A phenylalanine, with a threonine and a valine nearby and an aspartate in the adjoining loop, stands out among the β-strands that form this site. The target is a centromere protein J C-terminal domain-containing protein from Deuterostomia, and its partner is a 64-residue minibinder. All structures and binding effects here are computed, and none has been measured.

Target sequence: NTYSNLFSTEKHFPDGRKEITFPDQTIKNLFPDGQEESIFPDGTIVRVQRDGNKIIEFNNGQRELHTAQFKRREYPDGTVKTVYTNGHQETKYTSGRIRVKDKDGNVLMDTKL

Starting binder: QRLVPFNADDYLRQLYILLDAYDSMLAAADDDDDDDDDDDEEAAAELARILDRYNRFSAYAAQQ

Co-folded model of the target and the binder:
């Protein structure tokens, strides 16, 4: 296996930020206020807020927000999908169409109709 | 700047957050069969690539 004795680079900044560069070039920033950020080689960025909320910026222009109450994905065309803790999923389209499905995939509401 | 031993567990924790994001997004999308499945195919491909990376580094971590 070619992975024996792998190392990371650690850099400390005057403001208290710490930067770790992993062997695959993923960069993790640890900020003094408790926020974290990881930048992956493909350009995807994961941010963890102090309150535990997560923001993921995908390399295809999509963005996702994770909270204790829901997960939300924003598409480049402006479409927004939200999945709630009860399993309901809501899709809001830029046309104004709203579609809601339950956890089993049954359509509960669809303003297209 | 200094060189430190690679913390595989810390790296895998970051990668797991990304896996969870793709997996949770695909679970919602795979049940949606009406109008918007092309972005989900790309997300599935990304999930597979990230999962392969996770499995390789998990094997490395188990050898430490």
């Amino acid at each position: 296996n070619t992975y024996s004795n792998l190392f990371s680079t650690e850099k400390h900044f005057p403001d208290g930020r710490k930067e770790i560069t992993f062997p695959d070039q993923t960069i993790k920033n640890l900020f003094p206020d408790g926020q974290e950020e990881s930048i992956f080689p493909d350009g995807t960025i994961v941010r963890v807020q102090r309150d535990g909320n997560k923001i993921i910026e995908f390399n295809n222009g999509q963005r996702e927000l994770h909270t204790a109450q829901f997960k939300r994905r924003e598409y480049p065309d402006g479409t927004v999908k939200t999945v709630y803790t009860n399993g309901h999923q809501e899709t809001k389209y830029t046309s104004g169409r709203i579609r809601v499905k339950d956890k089993d995939g049954n359509v509960l509401m669809d303003t297209k109709l | 700047q200094r060189l430190v031993p690679f913390n595989a567990d810390d790296y895998l924790r970051q990668l797991y957050i990304l896996l969870d994001a793709y997996d949770s997004m695909l679970a919602a999308a795979d049940d949606d069969d009406d109008d918007d499945d092309d972005d989900d195919e790309e997300a599935a491909a990304e999930l597979a690539r990230i999962l392969d990376r996770y499995n390789r580094f998990s094997a490395y971590a188990a050898q430490q």

That phenylalanine is the target's Phe40, and the binder's first helix lies across it. The binder also has a short opening strand paired with the target's Ser8 and Glu10, and a second helix. Each candidate is compared with the reference, the best design so far, which at first is the starting binder.

What happens to affinity for the target when Phe6Asn/Asp40Asn is introduced into the binder?

Prediction: Affinity falls sharply. Binder Phe6, in the loop after the strand, makes a backbone hydrogen bond with target Leu6 and nestles against Leu6, Phe7, Phe22 and Pro23. Asn6 holds none of these, the pose shifts, and binder Arg2 loses its backbone bond and salt bridge to target Glu10. Binder position 40 has no lasting contact either way, so the missing ring is the likelier cause.

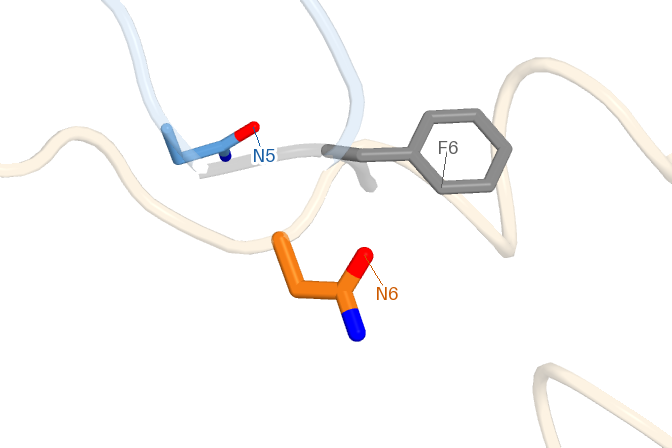
Phe6Asn near target Asn5, with the old binder laid onto the new pose, the old side chain gray, the new one orange and target residues blue. Dashes in these pictures mark polar contacts in a single prediction; the description keeps to bonds found in a majority of the models.

True or false: Leu18Arg/Ala29Glu would cost the binder some of its binding to the target.

Prediction: True, binding weakens. In the binder's first helix, Leu18 rests on target Phe40, Thr44 and Val46. Arginine keeps those contacts, adding a salt bridge to target Asp42 and a hydrogen bond to Thr44. Binder loop position 29 loses only glancing contact with target Arg73 and Lys81. The contacts alone do not explain the decline; burying a charge among nonpolar groups may cost more than the new bonds repay.

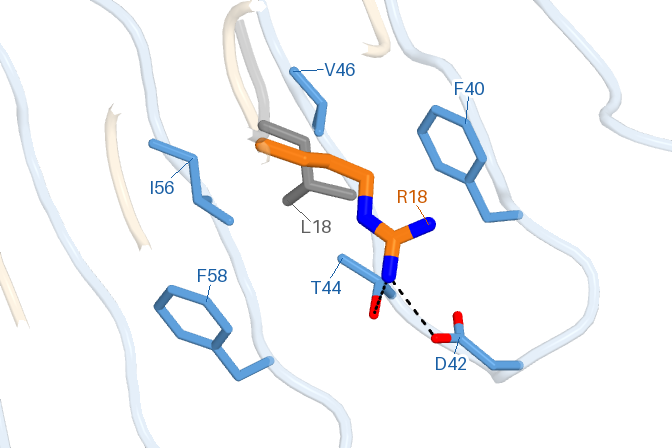
Leu18Arg with target Phe40, Asp42, Thr44 and Val46.

Would Leu3Arg leave the binder binding the target any differently from the reference?

Prediction: No, essentially no differently. Both side chains lie against target Phe7 from the binder's strand, so arginine's hydrocarbon stem can apparently stand in for leucine. The reference keeps Leu3.

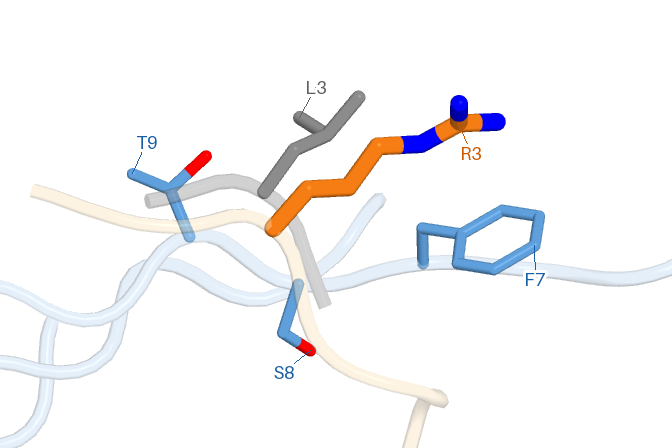
Leu3Arg with target Phe7, Ser8 and Thr9.

Should Asp20Asn/Ala43Leu be avoided?

Prediction: Not necessarily; the pair is neutral and is not adopted. Removing the charge of Asp20, in the binder's first helix, breaks a salt bridge to target Lys71, while position 43 in the second helix has no lasting contact. Binder Asp10 gains packing against target Lys28. The lost bridge seems either minor or compensated.

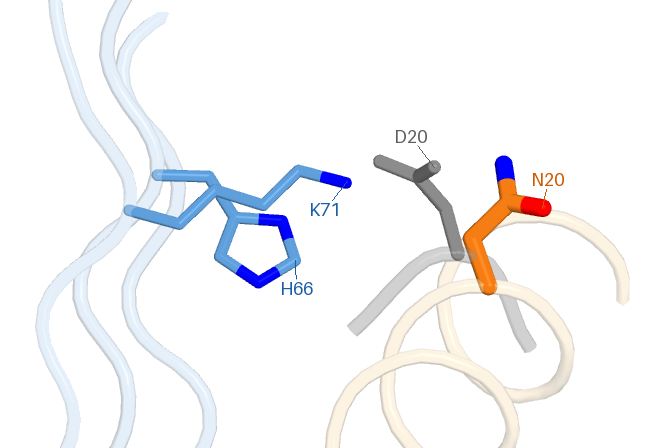
Asp20Asn with target His66 and Lys71.

Is binding gained or reduced with Phe6Ser/Asp10Tyr?

Prediction: Greatly reduced, and the binder can no longer be placed reliably. Serine lacks the ring that meets target Phe22 and its neighbours, and tyrosine lacks the charge with which Asp10, in the binder's first helix, pairs with target Lys28. Either loss could contribute.

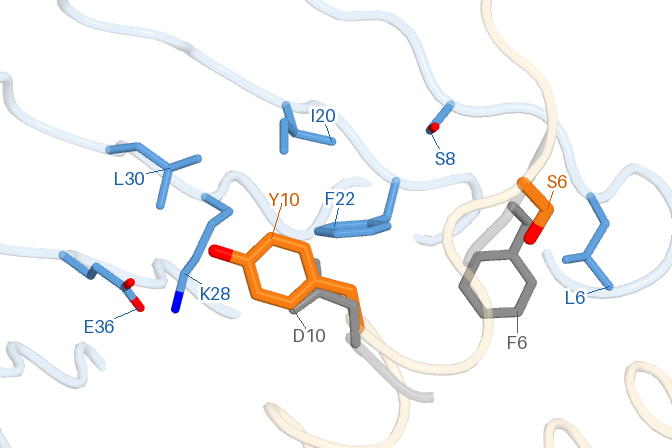
Phe6Ser/Asp10Tyr with target Leu6, Phe22, Lys28 and Glu36.

Is the effect of Ala59Arg on binding best classified as an increase, a decrease or no change?

Prediction: No change, so alanine stays. Neither residue engages the target from this spot on the binder's second helix, which presumably leaves the added charge without a partner there.

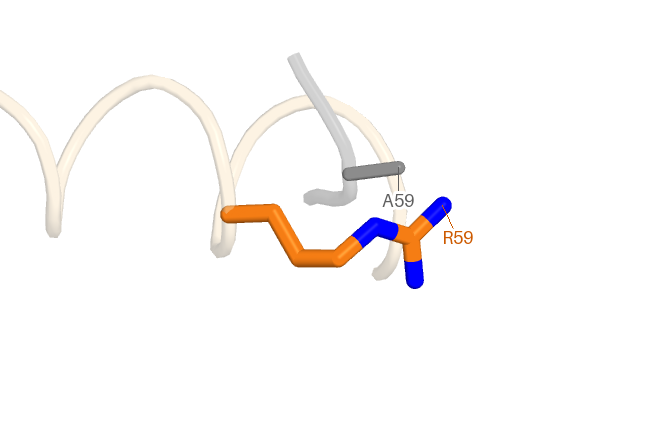
Ala59Arg, with no target residue near enough to draw.

What happens to affinity when the binder receives Leu15Pro/Arg53Asn?

Prediction: Affinity falls steeply, and no dependable pose emerges. In the reference, binder Leu15 sits against target Phe40, while Arg53 in the second helix only grazes target Asp24, Phe40 and Pro41. Proline cannot donate a backbone hydrogen bond and probably distorts the first helix, although this candidate does not separate the two replacements.

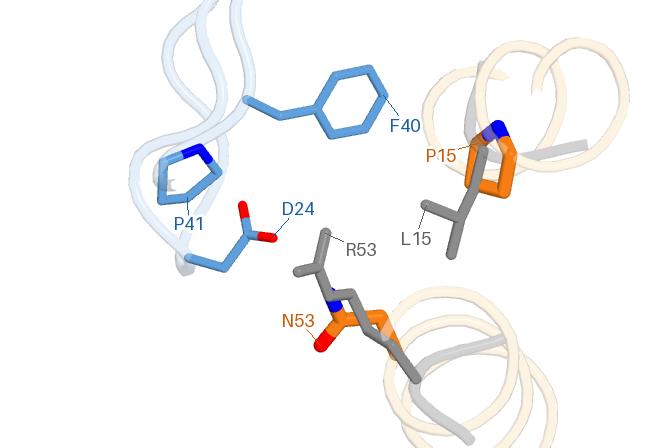
Leu15Pro/Arg53Asn with target Asp24, Phe40 and Pro41.

True or false: Phe6Asn/Leu15Phe would cost the binder some of its binding.

Prediction: True, much of it is lost, and the bound arrangement becomes uncertain. A bulkier residue at binder position 15 might crowd target Phe40. That need not be the reason, however, since every candidate so far that lacks binder Phe6 fares very poorly.

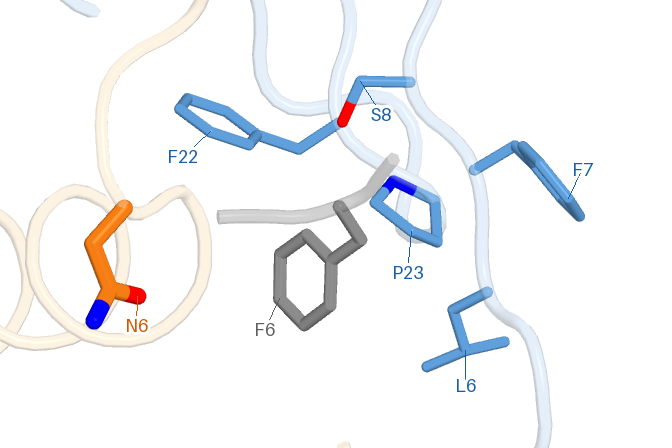
Phe6Asn, laid onto the earlier design's pose, with target Leu6, Phe7, Phe22 and Pro23.

Would Asp40Ala make the binder bind any differently from the reference?

Prediction: No, binding is much the same, and the reference stands. Neither aspartate nor alanine makes a stable contact from this second-helix position. Such tolerance supports attributing the Phe6Asn/Asp40Asn result to binder position 6.

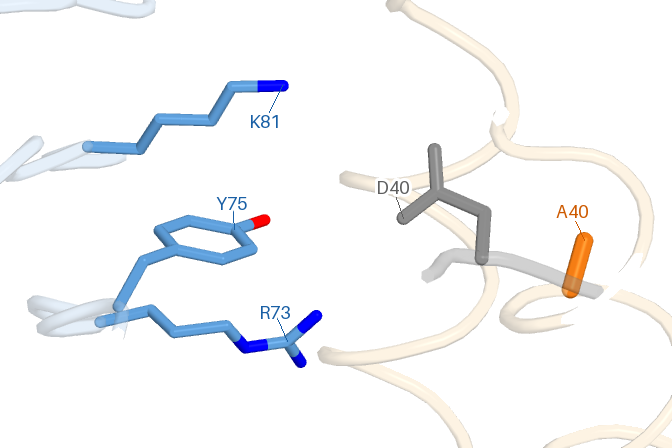
Asp40Ala with target Arg73, Tyr75 and Lys81.

Should Glu46Asp be avoided?

Prediction: Not necessarily; it is neutral. Glu46, in the binder's second helix, holds a negative charge close to target Asp42. The shorter aspartate does the same, so any repulsion probably persists. Glutamate remains in the reference.

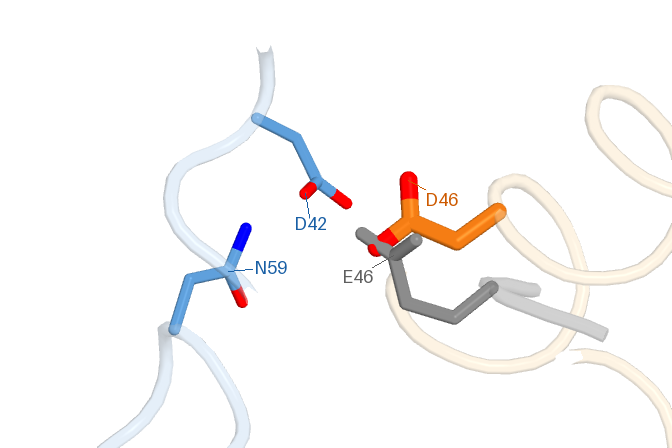
Glu46Asp with target Asp42 and Asn59.

Is binding gained or reduced with Arg53Lys/Phe57Tyr?

Prediction: Gained, and this candidate becomes the reference. In the binder's second helix, Lys53 forms a salt bridge with target Asp24, which arginine only brushes. Tyr57 gives up phenylalanine's packing against target Tyr3 for light contact with Leu6, Pro23 and Asp24. Binder Tyr11 also reaches target Thr26. The new bridge is a plausible cause, but neither replacement is tested alone.

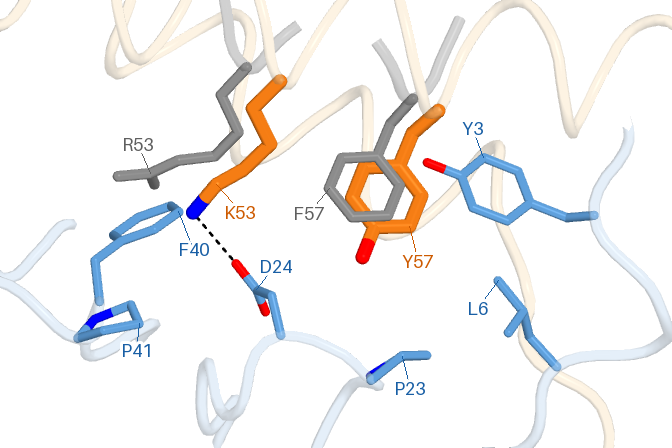
Arg53Lys/Phe57Tyr with target Tyr3, Leu6, Pro23, Asp24 and Phe40.

How should binding with Phe6Ser be classified: increased, decreased or unchanged?

Prediction: Severely decreased, with no trustworthy placement of the binder. This single replacement isolates binder position 6. A small polar side chain presumably cannot cover the nonpolar patch formed by target Leu6, Phe7, Phe22 and Pro23.

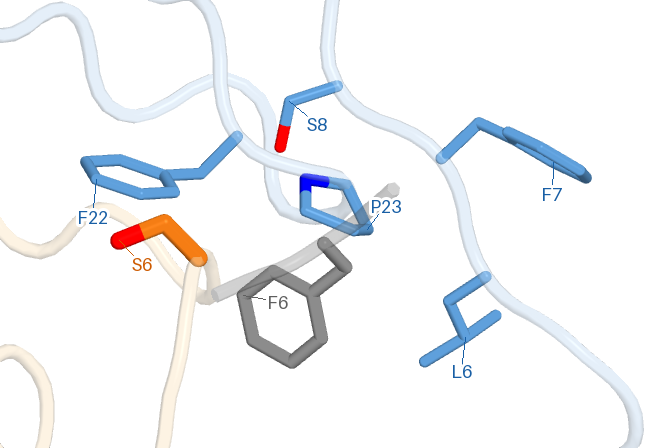
Phe6Ser, laid onto the earlier design's pose, with target Leu6, Phe7, Phe22 and Pro23.

What happens to affinity when Tyr11Arg/Met25Lys is introduced?

Prediction: Affinity drops a long way, and the pose is unresolved. In the reference's first helix, Tyr11 lies against target Phe22, Asp24 and Thr26 and hydrogen-bonds to Asp24, while Met25 meets target Phe58 and Arg73. Both replacements bring positive charge into packed positions, and lysine may also repel target Arg73. Either could be responsible.

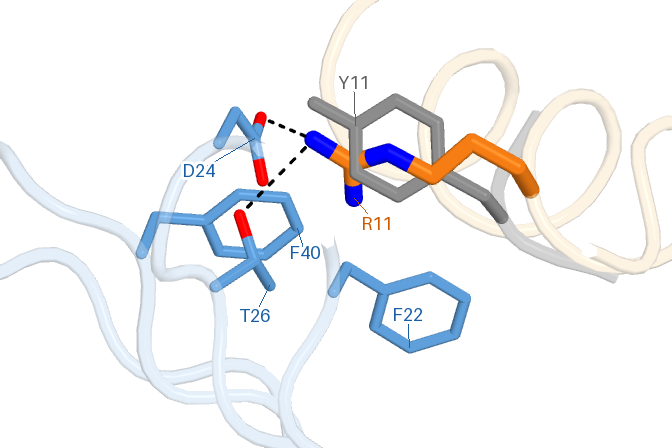
Tyr11Arg with target Phe22, Asp24, Thr26 and Phe40.

True or false: Tyr11Leu/Asp39His would cost the binder some of its binding.

Prediction: False; binding is retained, though the reference does not change. Binder Leu11 keeps tyrosine's packing partners without the hydrogen bond to target Asp24, suggesting that this bond is dispensable. In the second helix, His39 gains contacts that aspartate lacks, touching target Tyr75 and Thr79 and hydrogen-bonding to Asp77, with no net benefit to the candidate.

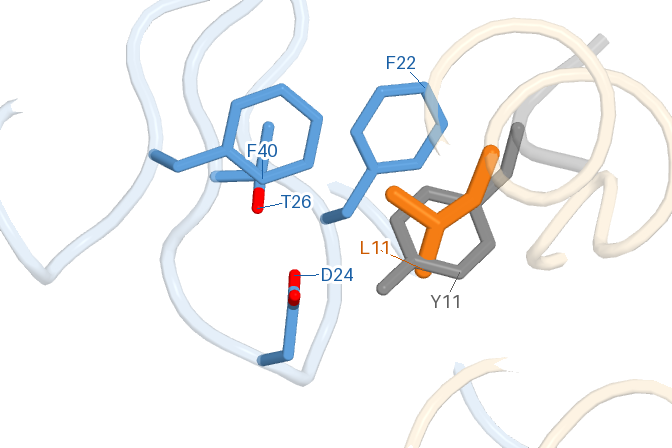
Tyr11Leu with target Phe22, Asp24, Thr26 and Phe40.

Would Tyr11Leu/Ser24Thr leave the binder binding any differently from the reference?

Prediction: Yes, more strongly, and both replacements are carried forward. Binder Leu11 again covers target Phe22, Asp24 and Thr26. Farther along the first helix, Ser24 only skims target Glu64, Lys71 and Arg73, whereas threonine, with its extra methyl group, packs against Lys71 and hydrogen-bonds to it. Because Tyr11Leu also appears in a neutral pair, Thr24 is the likelier source of the gain, though it is not isolated.

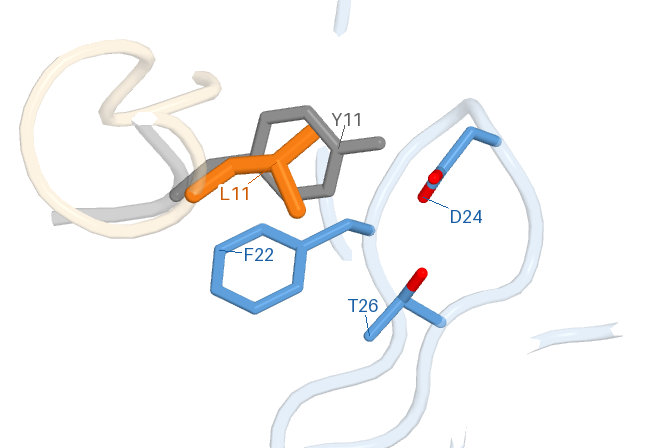
Tyr11Leu with target Phe22, Asp24 and Thr26.

Should Ala21Gly be avoided?

Prediction: No, it boosts binding and enters the reference. Binder Ala21 touches target Ile56, and its backbone hydrogen-bonds to target Arg73. Glycine makes only faint contacts, but binder Leu18 now reaches target Ile56, and binder Tyr22 meets target Arg73. Glycine usually destabilizes a helix, yet removing the methyl group may let these neighbours settle closer.

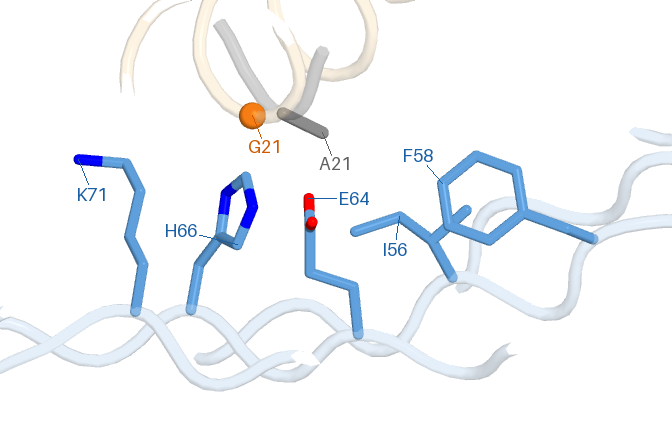
Ala21Gly with target Ile56, Phe58, Glu64, His66 and Lys71.

Is binding gained or reduced with Gln14Met/Lys53Phe?

Prediction: Reduced by a wide margin. In the binder's first helix, Met14 trades glutamine's hydrogen bond to target Ser38 for packing against Phe40, Val46 and Val48. Binder Phe53 trades the salt bridge to target Asp24 for contact with Phe40 and Asp42. Meanwhile, binder Leu15 and Leu18 both leave target Phe40. The new side chains appear to displace existing packing while sacrificing polar bonds, and their separate shares are unknown.

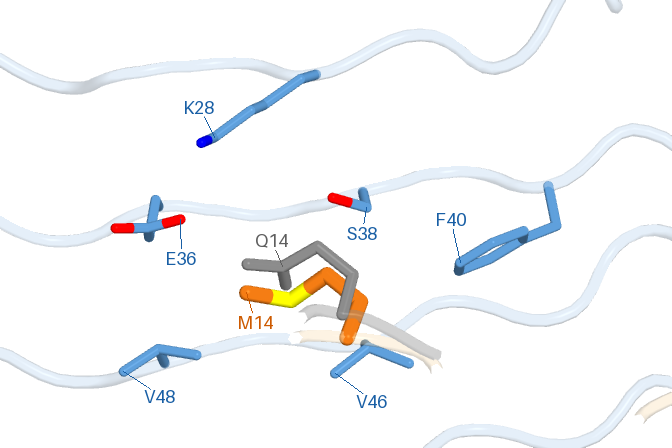
Gln14Met with target Ser38, Phe40, Val46 and Val48.

Against the present reference, does Leu3Arg leave binding increased, decreased or unchanged?

Prediction: Unchanged, so leucine stays. Binder Leu3 now only grazes target Phe7, Ser8 and Thr9, and arginine lies more fully against Phe7. Neutral results in both backgrounds suggest that this strand position accepts either side chain.

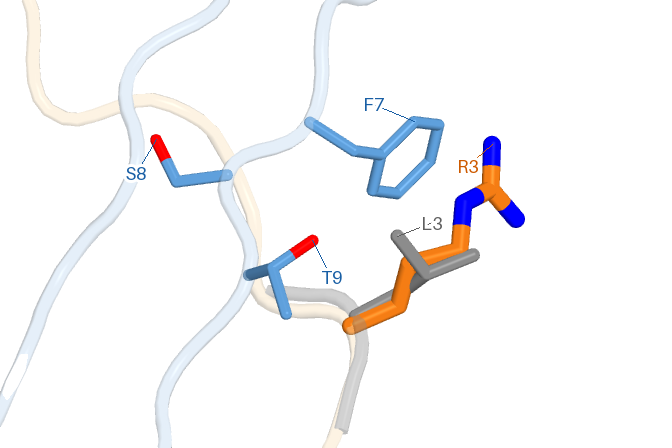
Leu3Arg with target Phe7, Ser8 and Thr9.

The best design overall carries Tyr11Leu/Ala21Gly/Ser24Thr/Arg53Lys/Phe57Tyr. It is predicted to bind far better than the starting binder, and its interface is modelled with confidence.

Final binder: QRLVPFNADDLLRQLYILLDGYDTMLAAADDDDDDDDDDDEEAAAELARILDKYNRYSAYAAQQ

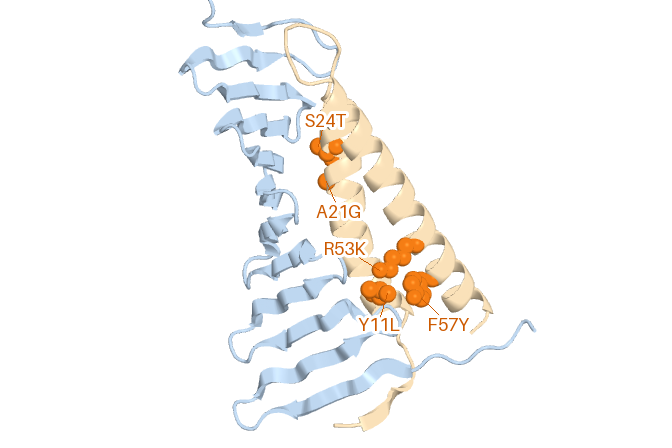
The whole final complex, with the target pale blue, the binder pale orange and side chains that differ from the start as orange spheres.

The predictions favor a binder that pairs its strand with target Ser8 and Glu10 and sets phenylalanine at position 6 against the patch around target Phe22. Along the first helix, they favor uncharged packing residues at 11 and 25, leucines at 15 and 18 over target Phe40, and glycine at 21. The favored designs also have polar partners for polar target groups: binder Gln14 for Ser38, Thr24 beside Lys71, and Lys53, accompanied by Tyr57, for Asp24. Apart from positions 6 and 21, these side-chain preferences are inferred from paired replacements.

Binder positions 3, 20, 39, 40, 43, 46 and 59 tolerate the replacements tried. The predictions most clearly disfavor a small polar residue at 6. With less certainty about the individual cause, they also argue against proline in the first helix, positive charge at 11, 18 or 25, and large nonpolar residues at 14 and 53 that compete with the binder's leucines for target Phe40.